The binder covers a largely hydrophobic stretch of β-strands and adjoining loops on its target, a DUF3996 domain-containing protein from unclassified Elusimicrobiota. It is a minibinder of 77 residues in three helices. All structures and outcomes described here are predicted by a model, and none is measured.

Target sequence: MNVNKKLLCAALFIVSVTTFAHGAPNRPFAAGIVIGSPTGINGKYWIDSNNAIDAVISVVEKNEAYLHADYLWHDYKAFPEPEEGKLPLYYGAGVRVQSTSGIGLRGVIGINYLFADYPFDIFLELAPVLTFNDGAGLHFSGGLGGRYYFGQ

Starting binder: DLEDDFLKIVKEVEKDPGDSPPIKFVKILKKFAKLQLKLAKEALDDGGDDIAEIFIFFFKPFIEMLDEEEAALRRRQ

Here is the predicted structure of the unmutated complex.
Amino acid sequence: MNVNKKLLCAALFIVSVTTFAHGAPNRPFAAGIVIGSPTGINGKYWIDSNNAIDAVISVVEKNEAYLHADYLWHDYKAFPEPEEGKLPLYYGAGVRVQSTSGIGLRGVIGINYLFADYPFDIFLELAPVLTFNDGAGLHFSGGLGGRYYFGQ
Amino acid sequence: DLEDDFLKIVKEVEKDPGDSPPIKFVKILKKFAKLQLKLAKEALDDGGDDIAEIFIFFFKPFIEMLDEEEAALRRRQ
Repeated sequence: MNVNKKLLCAALFIVSVTTFAHGAPNRPFAAGIVIGSPTGINGKYWIDSNNAIDAVISVVEKNEAYLHADYLWHDYKAFPEPEEGKLPLYYGAGVRVQSTSGIGLRGVIGINYLFADYPFDIFLELAPVLTFNDGAGLHFSGGLGGRYYFGQ
Repeated sequence: DLEDDFLKIVKEVEKDPGDSPPIKFVKILKKFAKLQLKLAKEALDDGGDDIAEIFIFFFKPFIEMLDEEEAALRRRQ
């Protein structure tokens, strides 16, 4: 329990720091909403054109808290280049902390459409999650979401 | 249930005339963040998890940042 809280605090601190870093010239930070497993607030920070960190935070009924953070690699050559915008395939790894089920390890795969002329993206994601709190278990997480890029 | 609340927020924001798509999105995100803050406060009031305090600490400045972004977008509109 104390370890889960400390990890959650560290992840929240990282997300908070990236949230307050908006106003950078290239607008590396976006925030939005994901609907799925779980439904919550999503943030994404681009380290460069191919690499990003994302996170999801959610409070659901019965005081259940959820947090995950991932490191993502993006492959812009996986699909034919769209006429407008960018359509990378992304994949990565991360950790999930949930107040009732503890720590899980995440694999992530998804598709991300980056709009050319608007400060938005949308994404669809699937993430196998390996958990250890009640014996080893494999779960699938994922969702559909959208983000706004700050710093207009 | 949370998904239902999200859809209600979207419908509410889509009724606002004159708001540009970026302003509408920031409004949706702000309203959803306020819902999340409400749920975290209820969890804390129910003698709930210490994690709720941490989430409250995160959501308040996040909502302030969204307020500032909305205001900036309206000045450019």

Each candidate makes substitutions in the incumbent, the best binder so far, and they carry forward only if it takes the incumbent's place.

## Candidate 1: Met65Phe

Met65, in helix 3, rests against target Phe29 and Phe150. With phenylalanine here, computed binding is essentially unchanged. The ring keeps only the Phe150 contact, so an aromatic side chain seems to offer no advantage.

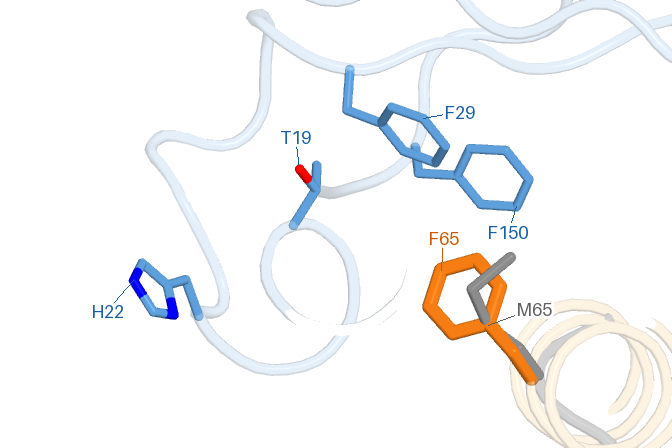
Met65Phe near target Phe29 and Phe150, with the old side chain gray, the new one orange and target residues blue. The close-ups each come from a single predicted structure, whose polar contacts are dashed; some don't hold up in repeat predictions, and the text doesn't count them.

## Candidate 2: Ala40Gln

Ala40, in helix 2, grazes target Val59. The predicted effect is neutral. Glutamine meets Val59 more fully and hydrogen-bonds to the backbone of target Ser58, perhaps only repaying the cost of taking its amide out of water.

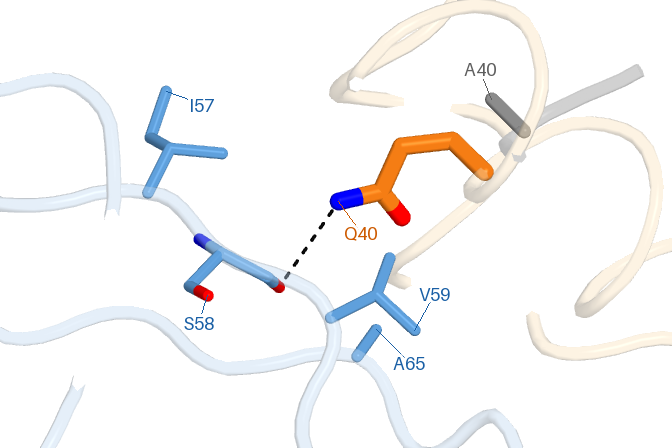
Ala40Gln near target Ser58 and Val59.

## Candidate 3: Asp1Gln, Gly47Asp, Met65Pro

Asp1 brushes target Glu61, loop residue Gly47 has no stable partner, and Met65 meets target Phe29 and Phe150. The result is a large predicted loss. Asp47 hydrogen-bonds to target Asn63, but Pro65 trades both partners for target Phe20, and binder Phe62 loses target Ile41. Proline may distort helix 3, though its effect is not isolated.

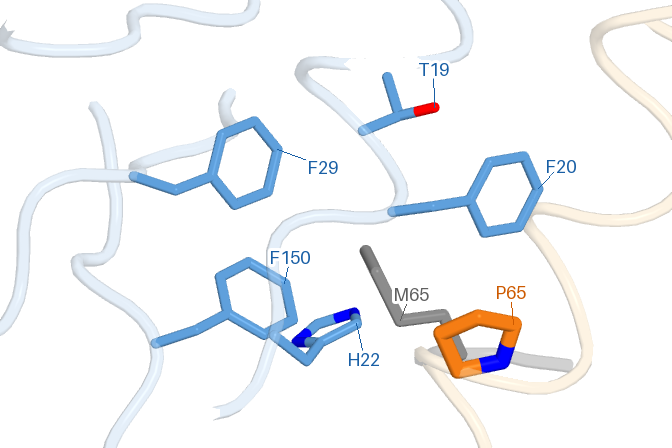
Met65Pro near target Phe20, Phe29 and Phe150.

## Candidate 4: Phe59Trp, Phe62Trp, Leu73Ile

Along helix 3, Phe59 contacts target Ile41 and Ile57, Phe62 covers target Ala31 and Ile41, and Leu73 just reaches target Tyr148. This candidate comes out far behind in the prediction. Trp59 keeps its partners and Ile73 settles against Tyr148, but Trp62 only grazes Ile41. The larger rings may fit poorly against the strands.

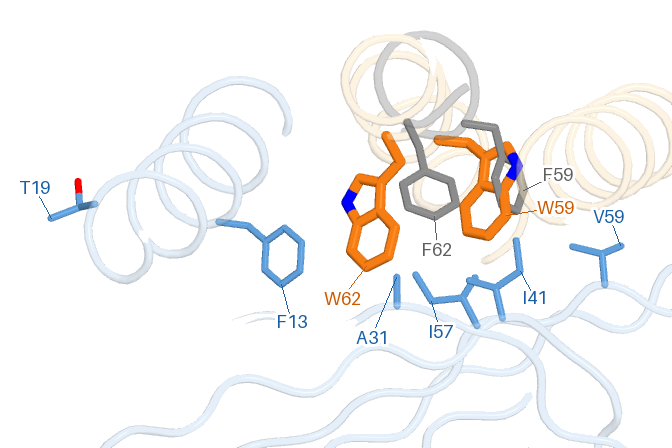
Phe59Trp and Phe62Trp near target Ala31, Ile41 and Ile57.

## Candidate 5: Asp49Gln

Asp49 sits in a binder loop without lasting target contact. Computed binding holds level. Glutamine finds no partner either, suggesting that this charge matters little.

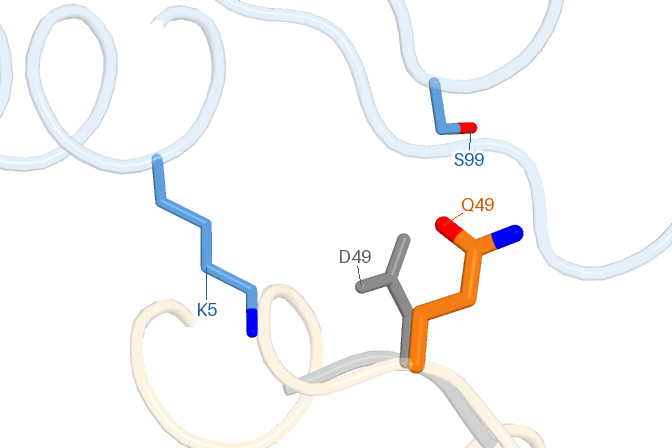
Asp49Gln with target Lys5 and Ser99.

## Candidate 6: Asp1Tyr, Gln36Met, Phe62Met

Asp1 brushes target Glu61, and Phe62 covers target Ala31 and Ile41. Gln36, in helix 2, lies against target Ser58 and Val59, hydrogen-bonding to the latter's backbone. By the model, the candidate is far less likely to bind. It cannot be placed reliably on the target, so its contacts are unknown. Losing the amide, the ring or both could be responsible.

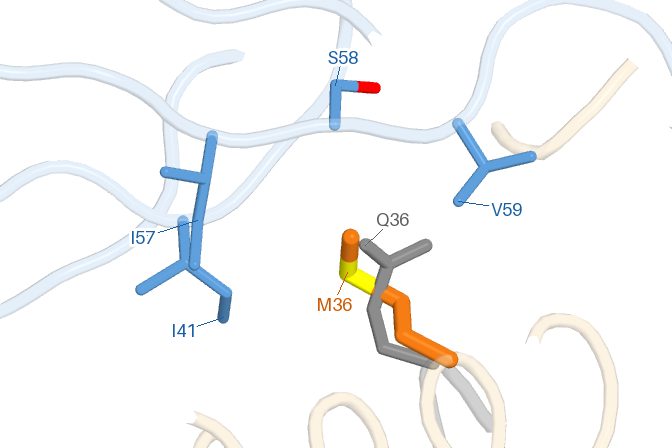
Gln36Met with target Ser58 and Val59.

## Candidate 7: Pro21Lys

Pro21, early in helix 2, skims target Phe120. The prediction shows neither gain nor loss. Lysine makes the same marginal contact, as might be expected at a tolerant edge of the interface.

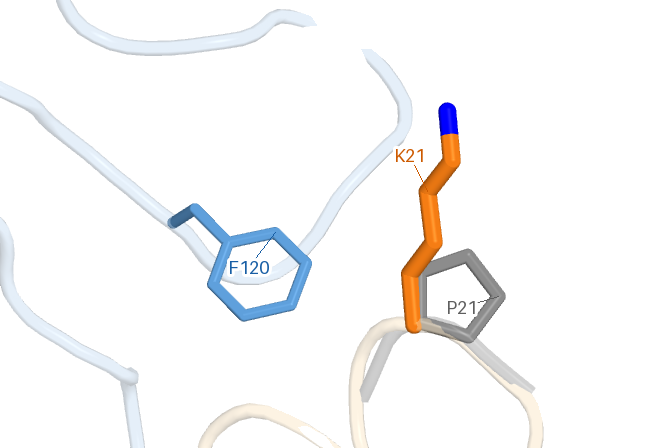
Pro21Lys beside target Phe120.

## Candidate 8: Phe62Trp

Phe62, over target Ala31 and Ile41, now changes alone. Computed binding goes down sharply. Tryptophan retains both partners, but binder Leu29 loses target Ala31, suggesting that the larger ring disturbs neighboring packing. This substitution could be enough to explain candidate 4.

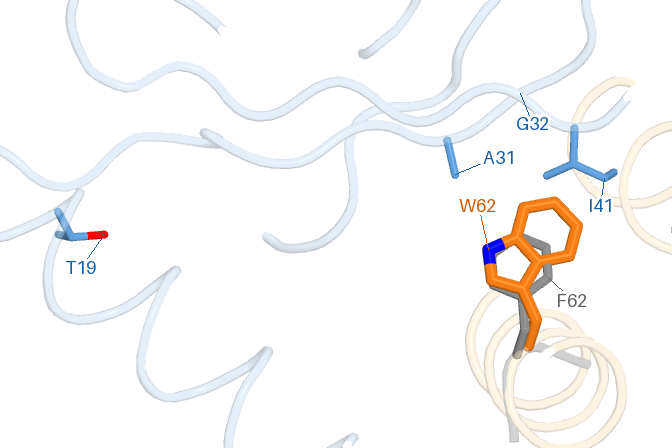
Phe62Trp near target Ala31, Gly32 and Ile41.

## Candidate 9: Gln36Leu

Gln36 touches target Ser58 and Val59 and hydrogen-bonds to the Val59 backbone. The predicted effect of leucine is negative. It contacts target Ile41 instead, while binder Phe59 loses that residue. A leucine side chain cannot hydrogen-bond, which probably contributes to the loss.

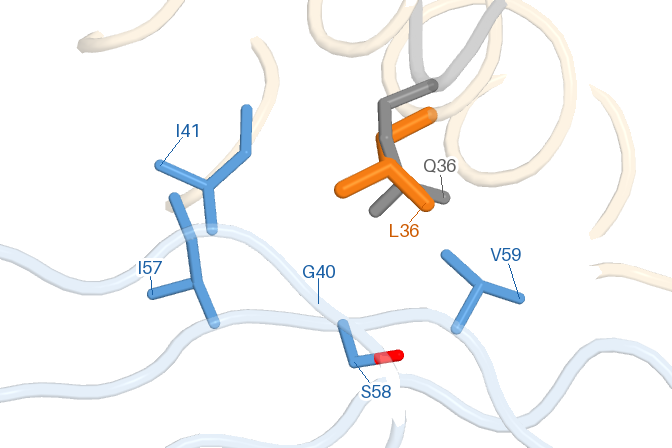
Gln36Leu near target Ile41, Ser58 and Val59.

## Candidate 10: Arg76His

Arg76, at the end of helix 3, has no persistent target partner. The candidate draws level with the incumbent in the prediction. Histidine is equally unengaged, which likely explains the tie.

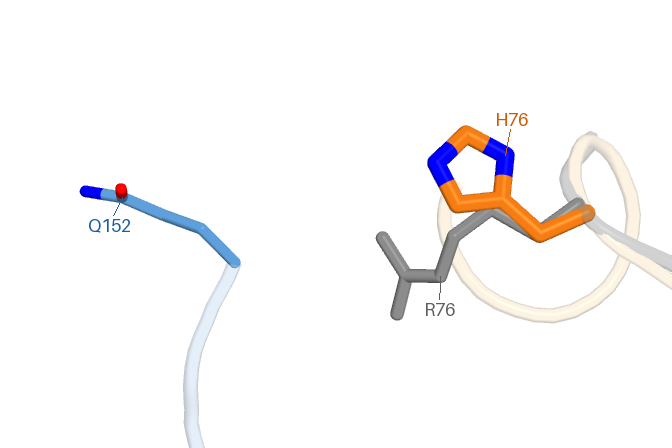
Arg76His with target Gln152.

## Candidate 11: Asp1Asn, Leu2Gln, Phe55Gln

Asp1 brushes target Glu61, and Leu2, in helix 1, meets target Thr39 and Val60. Phe55, in helix 3, contacts target Leu12, Ile57, Val59 and Ala65. Computed binding stays about the same.

Asn1 remains marginal. Gln2 hydrogen-bonds to target Ser58 and the backbone of Thr39 and Val59, while Gln55 bonds to the target backbone at Ser58 and Tyr66. These polar contacts may offset the hydrophobic packing given up.

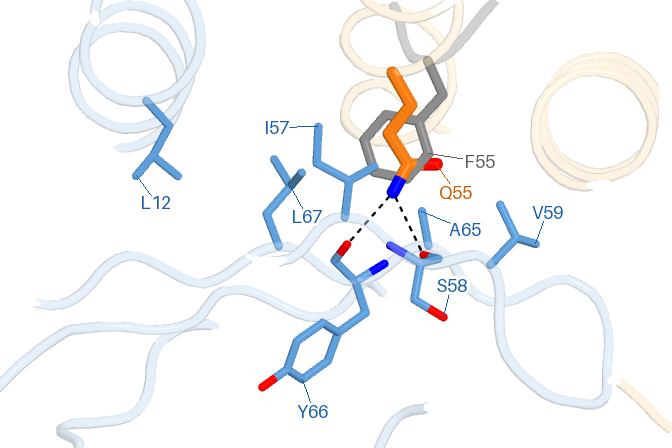
Phe55Gln near target Ile57, Ser58, Ala65 and Tyr66.

## Candidate 12: Asp1Leu, Asp46Asn, Arg76Asp

Asp1 and helix 2 residue Asp46 lightly touch target Glu61 and Asn63, respectively, while Arg76 has no partner. The predicted effect is negligible. Leu1 gains a backbone hydrogen bond with Glu61, but the other two gain nothing, and all three positions appear peripheral.

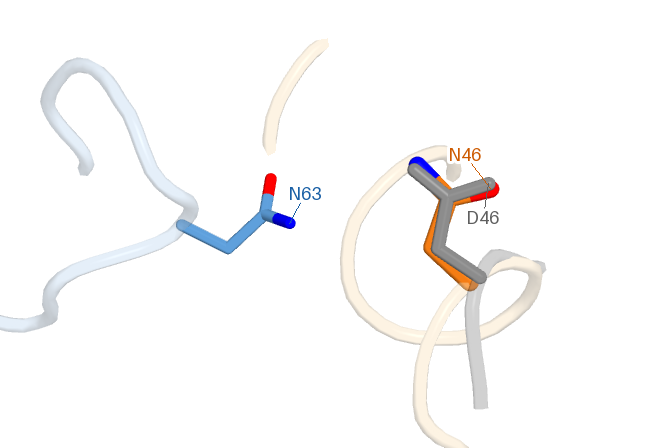
Asp46Asn beside target Asn63.

## Candidate 13: Ile28Leu, Phe32Trp, Phe55Tyr

In helix 2, Ile28 grazes target Ile33, and Phe32 lies across target Ile33, Gly40 and Ile41. Phe55 contacts target Leu12, Ile57, Val59 and Ala65. A large predicted loss follows.

Leu28 engages Ile33 more fully, and Trp32 and Tyr55 hydrogen-bond to the target backbone at Gly40 and Tyr66, respectively. Binder Glu3, however, loses its hydrogen bond to target Thr39. The contacts do not readily explain so large a drop, though the bulkier rings may strain the fit.

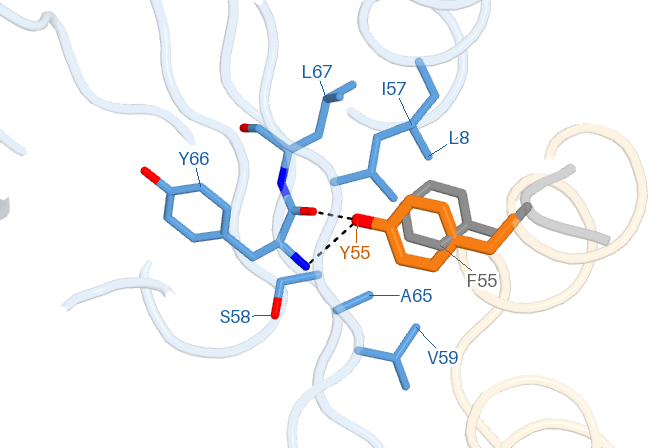
Phe55Tyr near target Ile57, Val59, Ala65 and Tyr66.

## Candidate 14: Arg76Glu

This substitution reverses the charge of Arg76, which has no stable target contact. Computed binding hardly moves. Glutamate only just reaches target Gln152, probably too little contact to matter.

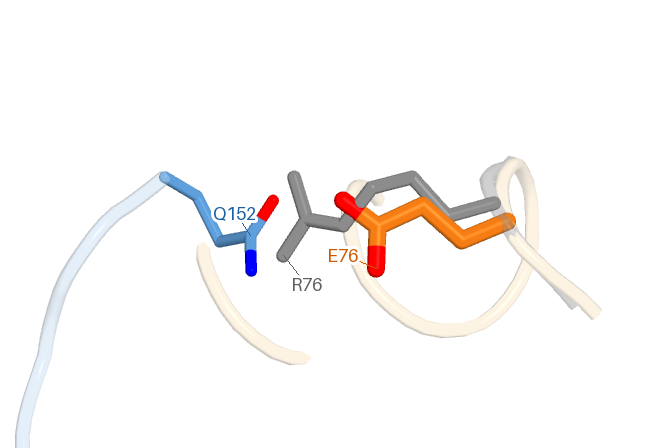
Arg76Glu beside target Gln152.

## Candidate 15: Leu66Val

Leu66, in helix 3, leans against target Phe150. The candidate comes out ahead in the prediction and becomes the incumbent. Valine keeps the contact, and binder Leu29 now reaches Phe150 too. The shorter side chain may let the target's ring settle between helices 2 and 3.

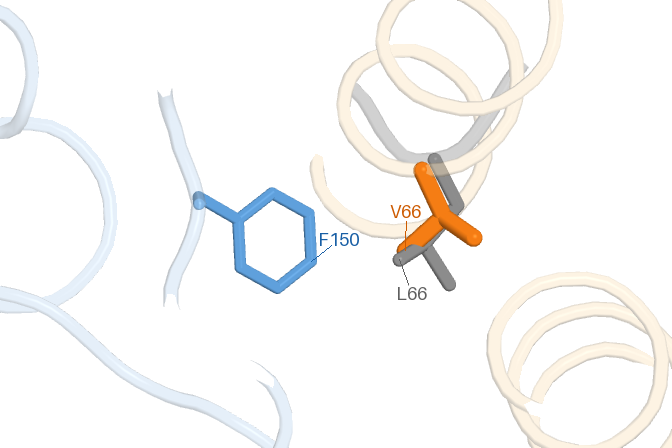
Leu66Val beside target Phe150.

## Candidate 16: Phe6Ile, Ile54Pro, Phe59Leu

In the Val66 incumbent, Phe6 of helix 1 contacts target Ile33 and Ile35. In helix 3, Ile54 has no lasting partner, and Phe59 meets target Ile41 and Ile57. Together the substitutions bring a predicted gain, and all carry forward.

Ile6 keeps only Ile35, Leu59 keeps only Ile57, and Pro54 remains unengaged. Binder Glu3 and Gln36 gain packing against target Thr39 and Ile41, respectively. Smaller side chains may let the helices seat better, but no single substitution can be credited.

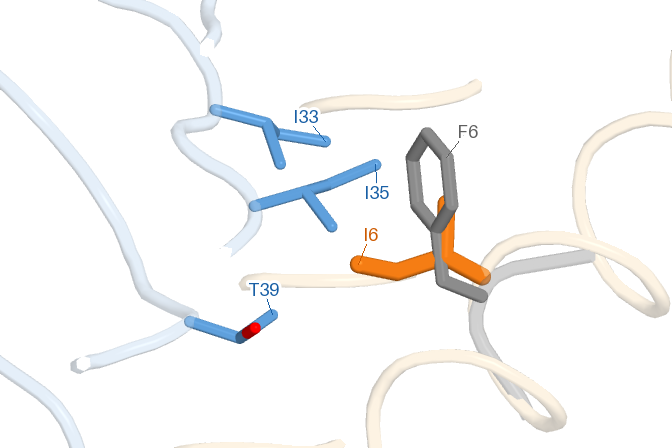
Phe6Ile near target Ile33, Ile35 and Thr39.

## The resulting design

Candidate 16 is the best overall in the prediction, carrying Phe6Ile, Ile54Pro, Phe59Leu and Leu66Val.

Final binder: DLEDDILKIVKEVEKDPGDSPPIKFVKILKKFAKLQLKLAKEALDDGGDDIAEPFIFFLKPFIEMVDEEEAALRRRQ

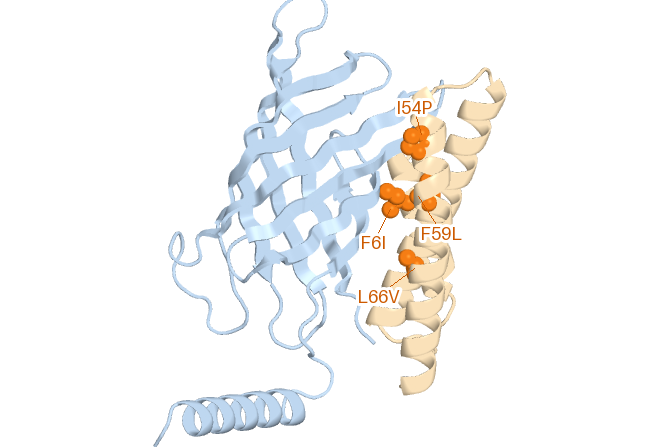
The final complex, with the target pale blue, the binder pale orange and the side chains changed from the start as orange spheres.

## What this target wants

The predictions favor a hydrophobic binder face with a few well-placed polar groups. Binder Phe25 lies against target Phe120 and Tyr148, Phe32 against target Ile33 and Ile41, and Phe62 against target Ala31 and Ile41. Binder Leu29, Met65 and Val66 gather around target Phe150. Hydrogen bonds run from binder Glu3, Gln36 and Glu69 to target Thr39, the Val59 backbone and Tyr148, respectively. Of these three binder residues only Gln36 is varied, and its amide is preferred to leucine.

Modest size is favored in places: valine at binder position 66, and isoleucine at 6 with leucine at 59 when combined with Pro54. Positions 2 and 55 together tolerate glutamines that bond to the target backbone, while the substitutions tried at 21, 40, 49 and 76 make little difference.

The predictions argue against tryptophan at 62 and leucine at 36. Proline at 65 and tryptophan at 32 are suspect too, although each appears only alongside other substitutions. On this surface, fit appears to count for more than added bulk or extra hydrogen bonds.